# Reading a minibinder interface, mutation by mutation

The starting design is a 66-residue minibinder, three helices and a short strand, modelled against the UPF0102 protein B8X00_00290 from Acetobacter.

Target: MVERRLSQQAADVHNIANKCSAQQVPASAAKRARGYESYKRGLAAEEAVCQRLRAAGWSILLQRAKTRRGEIDIVAQNGATICFVEVKQRQTLRGAAECLSVTQSRRLYRAAECLLQSHPYWQYENLRFDLFMLDAQGQMEWLEDIIRQM

Starting binder: MDERFGGLRMSEKSAEFFLRIIREEVPGVTAEVIARALALADPDSNVGWFLRNVLRYARREERRAQ

Structure prediction before any mutation:
């Protein structure tokens, strides 16, 4: 009975981890038809995050910064720290949290390297990666310093 | 161990957050349960990486509670 319970709990945890590690699925044709409304909501979410960052003392350096290794939603600076920020929006905050994976983290890190190479005049001592998760009601969770290079 | 991922690891704050998410679905999850879940995963997978990081935090948390 205890062993069966532990095995079931382990399977449940594994399923949760799989959801949290999943890569984002590309948009379908049906989603393309709704893309303008999703685009507008994405702009509002990014602007809300920018305002939250500014209120916390950050200056916005770039938005939707494209590189050959991926796109970074927001690049911001506060003092000697440059922060590379990802914004995730889902119906709930739990749904937004389920999108973080090592694959996504690696993409974010590689894209940040490209931006640093193309902006050698940015002066910094520290780099950071943050995640903002927003639900459909505009409730926001700011998860600071989500990944580290060893 | 993590050479395939460039030495990236999840921060303590992130691991704490994800352990909270796990406990909302599976109340009372311990490091032992997380270790069992990790054994189900391919060690070179995203799931493996995720669980190793959360497990590290859960073990630290349990040691502090002793």
């Amino acid at each position: 009975m205890v062993e069966r319970r532990l095995s079931q709990q382990a399977a449940d945890v594994h399923n949760i981890a799989n959801k949290c590690s999943a890569q984002q699925v590309p948009a379908s044709a049906a989603k393309r038809a709704r893309g303008y409304e999703s685009y507008k909501r994405g702009l509002a979410a990014e602007e809300a995050v920018c305002q939250r960052l500014r209120a916390a003392g950050w200056s916005i350096l770039l938005q939707r910064a494209k590189t050959r290794r991926g796109e970074i939603d927001i690049v911001a600076q506060n003092g000697a720290t440059i922060c590379f920020v990802e914004v995730k929006q889902r119906q709930t905050l739990r749904g937004a949290a389920e999108c973080l994976s090592v694959t996504q983290s690696r993409r974010l890190y590689r894209a940040a390297e490209c931006l640093l190479q193309s902006h050698p005049y940015w002066q910094y001592e520290n780099l950071r990666f943050d995640l903002f998760m927003l639900d459909a009601q505009g409730q926001m969770e700011w998860l600071e310093d989500i990944i580290r290079q060893m | 161990m993590d050479e395939r991922f460039g030495g990236l690891r999840m921060s303590e704050k992130s691991a704490e957050f994800f352990l909270r998410i796990i406990r909302e679905e599976v109340p009372g999850v311990t490091a032992e349960v997380i270790a069992r879940a990790l054994a189900l995963a391919d060690p070179d997978s995203n799931v493996g990486w995720f669980l190793r990081n959360v497990l590290r935090y859960a073990r630290r948390e349990e040691r502090r509670a002793q």

The binder's strand pairs with the target's backbone at Arg148 and Met150. Its first helix lies against the target's loop around Arg94 and the strand bearing Glu141, while its other two helices cover the target's helix from Glu3 to Cys20.

All structures here are computed, and each effect on binding is a model's judgement of the interface rather than a measurement. Every candidate mutates the incumbent, the best binder so far, and is compared with it.

## Candidate 1

Phenylalanine goes in place of the binder's Glu24, which forms a salt bridge with the target's Arg94. The candidate is predicted to bind much more weakly, and the incumbent stays. No reliable pose emerges, but a greasy ring probably suits this polar spot poorly.

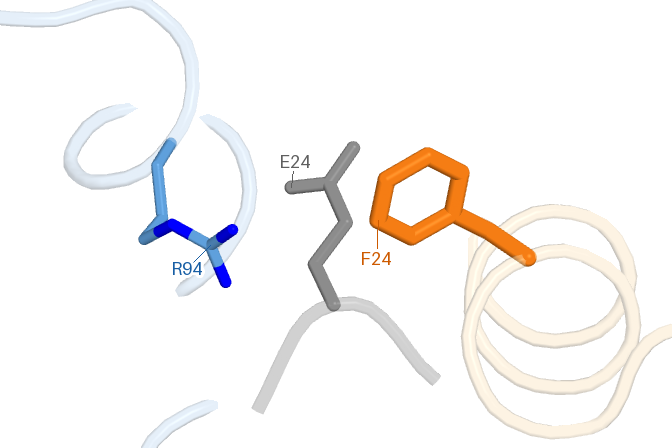
Phenylalanine in place of Glu24, overlaid on the incumbent's pose near Arg94, with the old side chain gray, the new one orange and target residues blue. The close-ups each come from a single predicted structure, whose polar contacts are dashed; the discussion ignores those that don't recur across predictions.

## Candidate 2

Next is tyrosine in place of the binder's Phe17, which rests on the target's Ala97, Met133, Glu141 and Leu143. Predicted to bind more tightly, this becomes the incumbent.

Tyr17 keeps all those contacts but Ala97, and the binder's Val26, Trp49 and Phe50 gain packing. A ring with a polar tip plausibly suits a patch mixing hydrophobic residues with a glutamate.

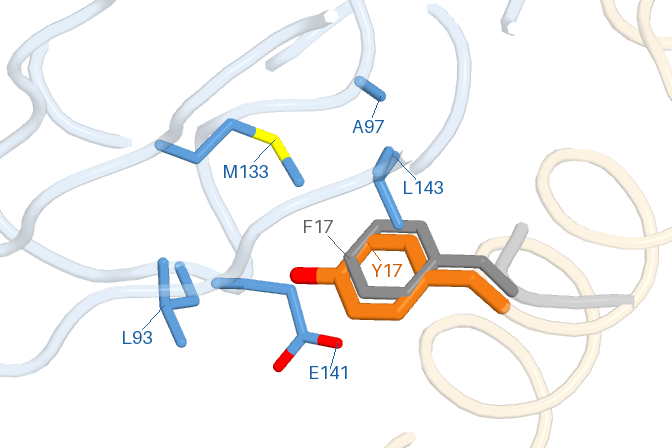
Tyrosine in place of Phe17, with the target's Ala97, Met133, Glu141 and Leu143.

## Candidate 3

The binder takes proline in place of Glu25, which touches the target's Ile16, and lysine in place of Ala41, which grazes the target's His14. The pair is predicted to bind far more weakly and is dropped.

Pro25 still meets Ile16, and Lys41 lies against His14. Proline may distort the end of the first helix, though neither mutation is tested alone.

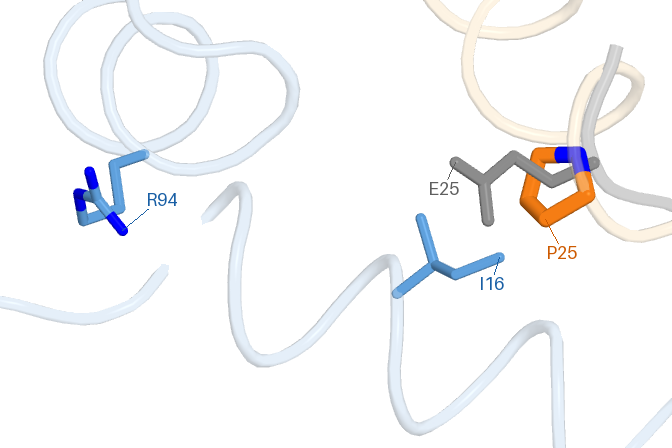
Proline in place of Glu25, with the target's Ile16 and Arg94.

## Candidate 4

Asparagine stands in place of the binder's Leu51, which sits against the target's Ala17. The model has it binding much more weakly, so Leu51 stays. The complex is too uncertain to read, but a polar amide likely spoils hydrophobic packing against the target or within the binder.

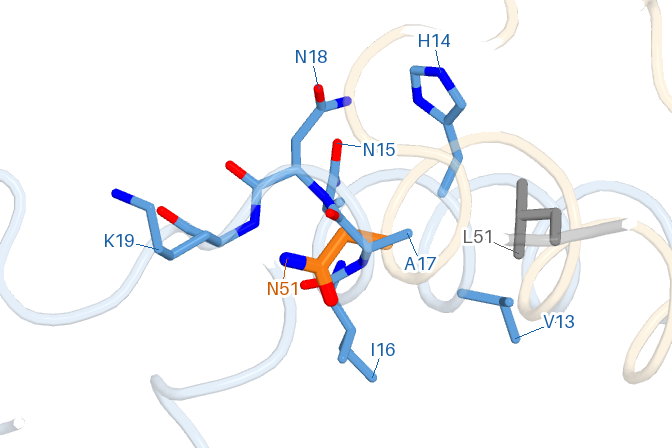
Asparagine in place of Leu51, overlaid on the incumbent's pose near the target's Ala17.

## Candidate 5

Here threonine is in place of the binder's Ser14, which brushes the target's Leu100, Leu143 and Ile146. Predicted binding is about the same, and the incumbent holds. Thr14 settles against Ile146, so the extra methyl seems to fit without adding much.

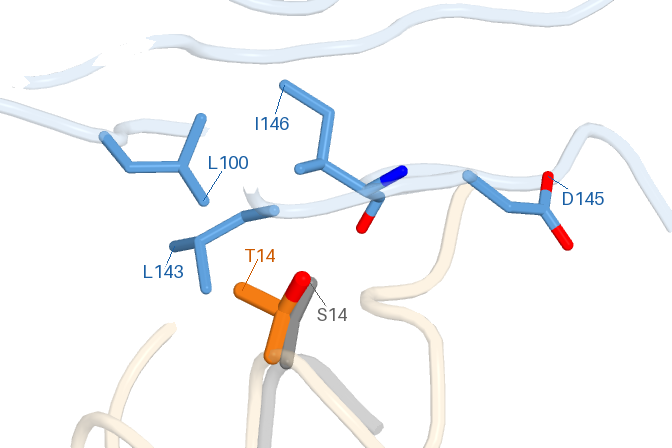
Threonine in place of Ser14, with the target's Leu100, Leu143 and Ile146.

## Candidate 6

This candidate has glutamate in place of the binder's Arg9, which pairs backbones with the target's Arg148 and touches Met150. It also has lysine in place of Ile21, now without a consistent target contact. Predicted binding hardly moves, and neither mutation is kept.

Glu9 preserves both contacts, probably because backbone pairing depends little on charge. Lys21 only skims the target's Glu141, which gains a hydrogen bond from the binder's Tyr17.

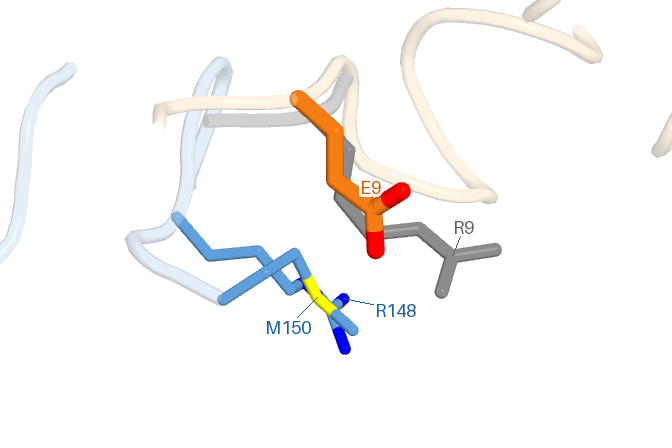
Glutamate in place of Arg9, with the target's Arg148 and Met150.

## Candidate 7

Lysine in place of the binder's unengaged Ile21 returns, alongside tyrosine in place of Phe18, which contacts the target's Ala96 and Leu100. The result is predicted to bind more tightly and takes over as incumbent.

Tyr18 lies on the target's Cys99 and Leu100, hydrogen-bonding to the latter's backbone. Lys21 covers the target's Gly95 and Ala96, bonds to the Leu93 backbone and forms a salt bridge with Glu141. Together they may pin down this loop, but the credit cannot be divided.

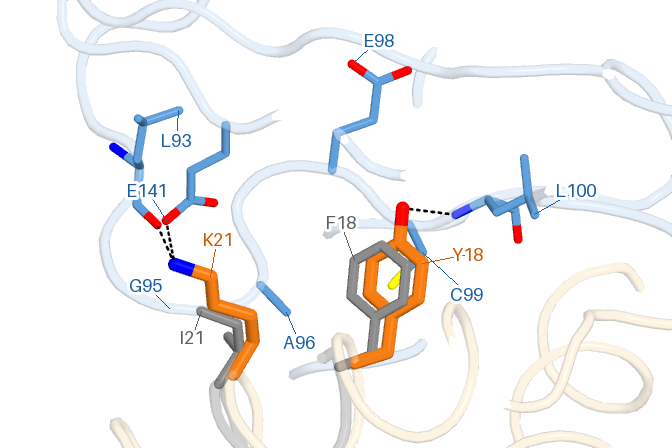
Tyrosine in place of Phe18 and lysine in place of Ile21, with the target's Leu93, Cys99, Leu100 and Glu141.

## Candidate 8

Arginine goes in place of the binder's Lys21, which links the target's loop to Glu141, and tryptophan in place of Phe50, which touches the target's Ala17 and Cys99. This version is expected to bind far more weakly and is set aside.

Arg21 bonds to the target's backbone at Leu93 and Arg94 but loses the salt bridge, and Tyr17's bond to Glu141 goes too. Trp50 trades Cys99 for Cys20. Either larger side chain could be disturbing the fit.

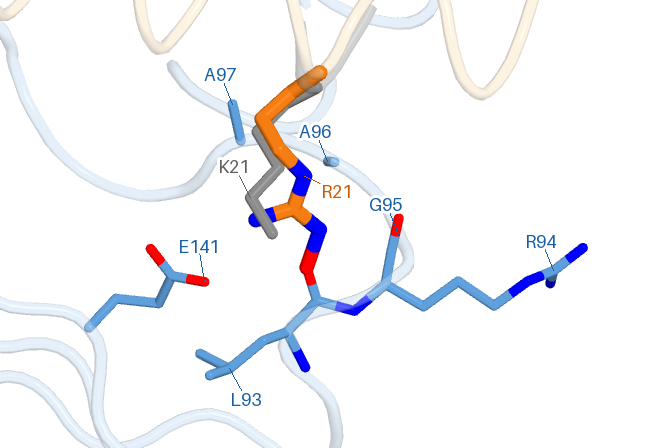
Arginine in place of Lys21, with the target's Leu93, Arg94 and Glu141.

## Candidate 9

The binder gets histidine in place of Leu8, which nestles among the target's Ser105, Arg106, Tyr109 and Gln149, and asparagine in place of Lys21, Glu141's salt-bridge partner. It is predicted to bind much more weakly, leaving the incumbent standing.

There is no trustworthy pose. Histidine may fit the leucine's niche badly, while asparagine lacks lysine's reach and charge.

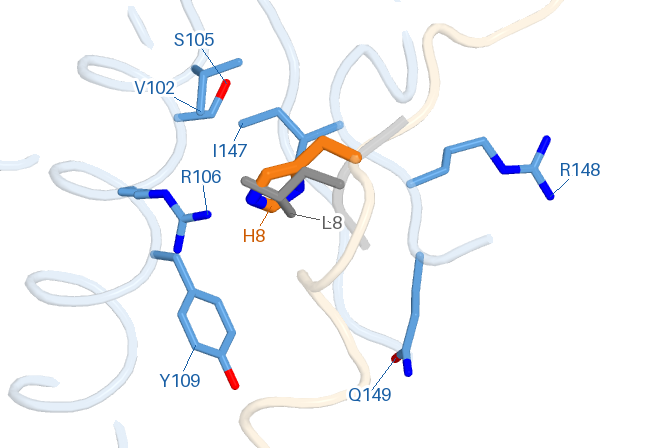
Histidine in place of Leu8, with the target's Ser105, Arg106, Tyr109 and Gln149.

## Candidate 10

Phenylalanine returns in place of the binder's Tyr18, which bonds to the target's Leu100 backbone. Valine goes in place of Ala37, which faces the target's Ala10, Val13 and His14. The prediction is that it binds far more weakly, so both are discarded.

No convincing complex forms. Since earlier designs docked with Phe18, crowding by valine is a reasonable suspect, though the lost hydroxyl may contribute.

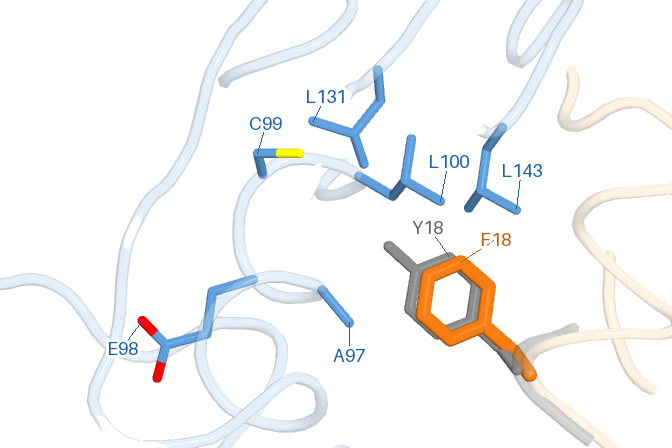
Phenylalanine in place of Tyr18, with the target's Cys99 and Leu100.

## Candidate 11

Leucine in place of the binder's Arg9, beside the target's Arg148 and Met150, accompanies asparagine in place of Val33, which rests on the target's Gln9 and Ala10. Predicted to bind much more weakly, the candidate goes no further.

Leu9 retains its contacts, whereas Asn33 hydrogen-bonds to Gln9 and leaves Ala10. That suggests, without isolating it, that the new bond poorly replaces hydrophobic packing.

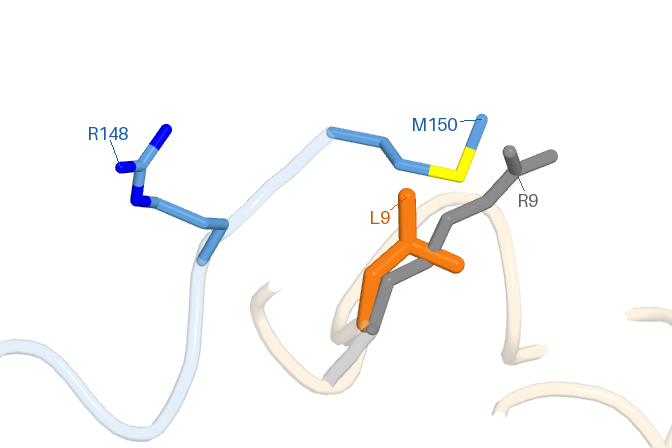
Leucine in place of Arg9, with the target's Arg148 and Met150.

## Candidate 12

Tryptophan comes in place of the binder's Tyr18, on the target's Cys99 and Leu100, and methionine in place of Asn46, which hydrogen-bonds to the target's Val102 and Thr103. The model expects it to bind far more weakly, and the incumbent remains.

The pose is unresolved. Tryptophan may be too bulky, and methionine cannot reproduce the amide's hydrogen bonds.

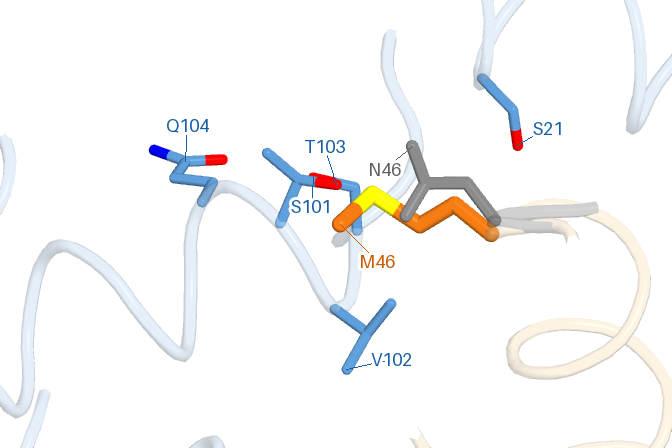
Methionine in place of Asn46, overlaid on the incumbent's pose near the target's Val102 and Thr103.

## Candidate 13

Now serine is in place of the binder's Leu8, in the niche by the target's Tyr109, and tyrosine in place of Trp49, which spans the target's Leu100, Ser101 and Val102. This pair is predicted to bind much more weakly and is not kept. With no dependable pose, one can only infer that shrinking these side chains sacrifices hydrophobic contact.

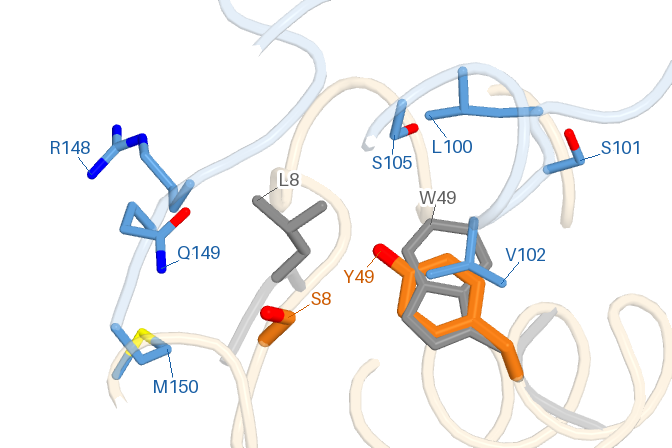
Serine in place of Leu8 and tyrosine in place of Trp49, overlaid on the incumbent's pose near the target's Leu100, Val102 and Gln149.

## Candidate 14

The sole mutation is phenylalanine in place of the binder's Arg9, paired with the target's Arg148 and touching Met150. Predicted binding is essentially unchanged, so arginine stays. The ring spreads over the target's Arg148, Gln149 and Met150, but the preserved backbone pairing seems to matter more.

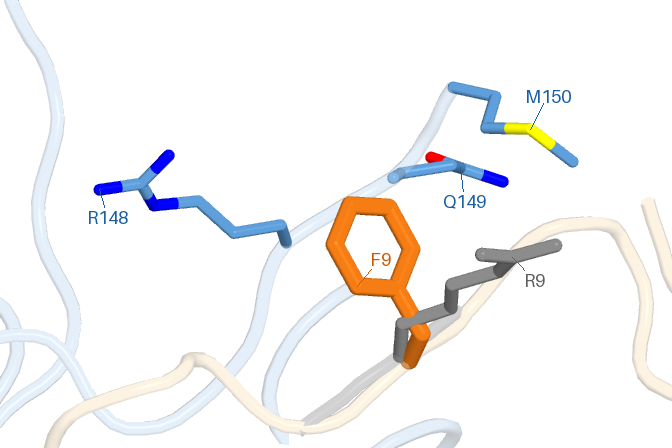
Phenylalanine in place of Arg9, with the target's Arg148, Gln149 and Met150.

## Candidate 15

The binder receives leucine in place of Phe5, which just reaches the target's Arg106, and threonine in place of Ser14, which touches the target's Ile146 and bonds to its backbone. It is predicted to bind more tightly, and both mutations enter the incumbent.

Leu5 now rests on Arg106, while Thr14 makes only glancing contacts. Threonine alone was neutral on an earlier incumbent, which hints at the leucine without establishing it.

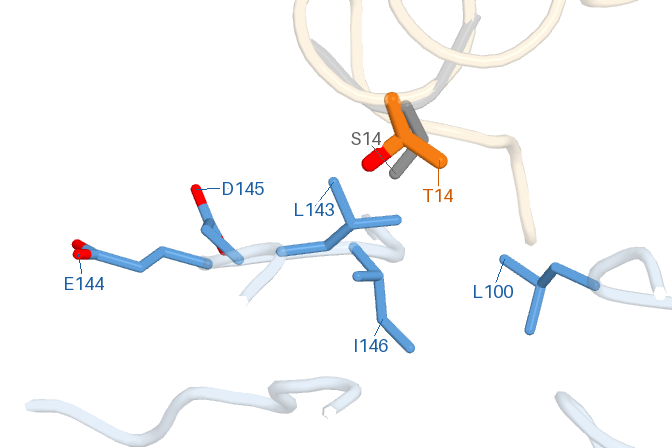
Threonine in place of Ser14, with the target's Leu100, Leu143 and Ile146.

## Candidate 16

Tyrosine goes in place of the binder's Arg9, against the target's Arg148 and Met150, and glutamine in place of Glu32, which grazes the target's Leu6. Predicted binding stays level, and so the incumbent is retained.

Tyr9 sits much as phenylalanine did, and Gln32 remains peripheral. Leu5 loses its Arg106 contact, so that contact alone may not explain the previous gain.

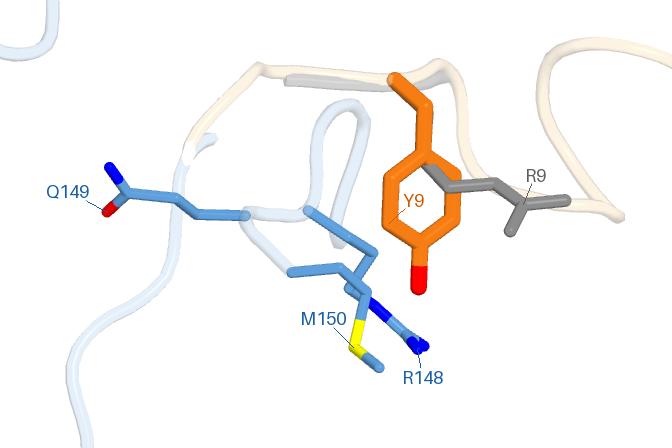
Tyrosine in place of Arg9, with the target's Arg148, Gln149 and Met150.

## The resulting design

Candidate 15 is the best overall, carrying Leu5, Thr14, Tyr17, Tyr18 and Lys21. Its interface is confidently modelled, and it is predicted to bind far more tightly than the starting design.

Final binder: MDERLGGLRMSEKTAEYYLRKIREEVPGVTAEVIARALALADPDSNVGWFLRNVLRYARREERRAQ

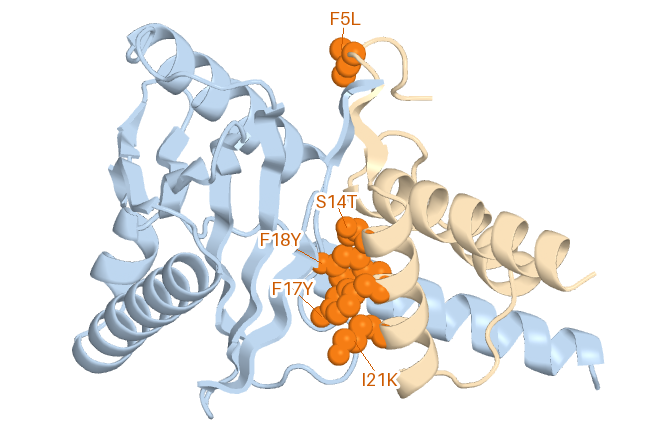
The final complex, with the target pale blue, the binder pale orange and side chains that differ from the start as orange spheres.

## What this target wants

The predictions favor a first helix that combines packing with polar contacts. In the final model, the binder's Tyr17 covers the target's Met133 and Leu143 while hydrogen-bonding to Arg90 and Glu141. Tyr18 and Lys21 grip the target's loop backbone, with the lysine also pairing with Glu141, and Glu24 adds a bond to the target's Gly95.

Along the strand, they favor intact backbone pairing and leucine at binder position 8, while position 9 accepts charged or aromatic side chains. On the other helices, they favor keeping the binder's hydrophobic Val33, Trp49, Phe50 and Leu51, small Ala37 and hydrogen-bonding Asn46.

The clearest things to avoid are phenylalanine at binder position 24 and asparagine at 51. Proline at 25, polar residues at 8 or 33, replacing Lys21, and extra bulk at 18, 37 or 50 also look unfavorable, though that evidence comes only from paired mutations.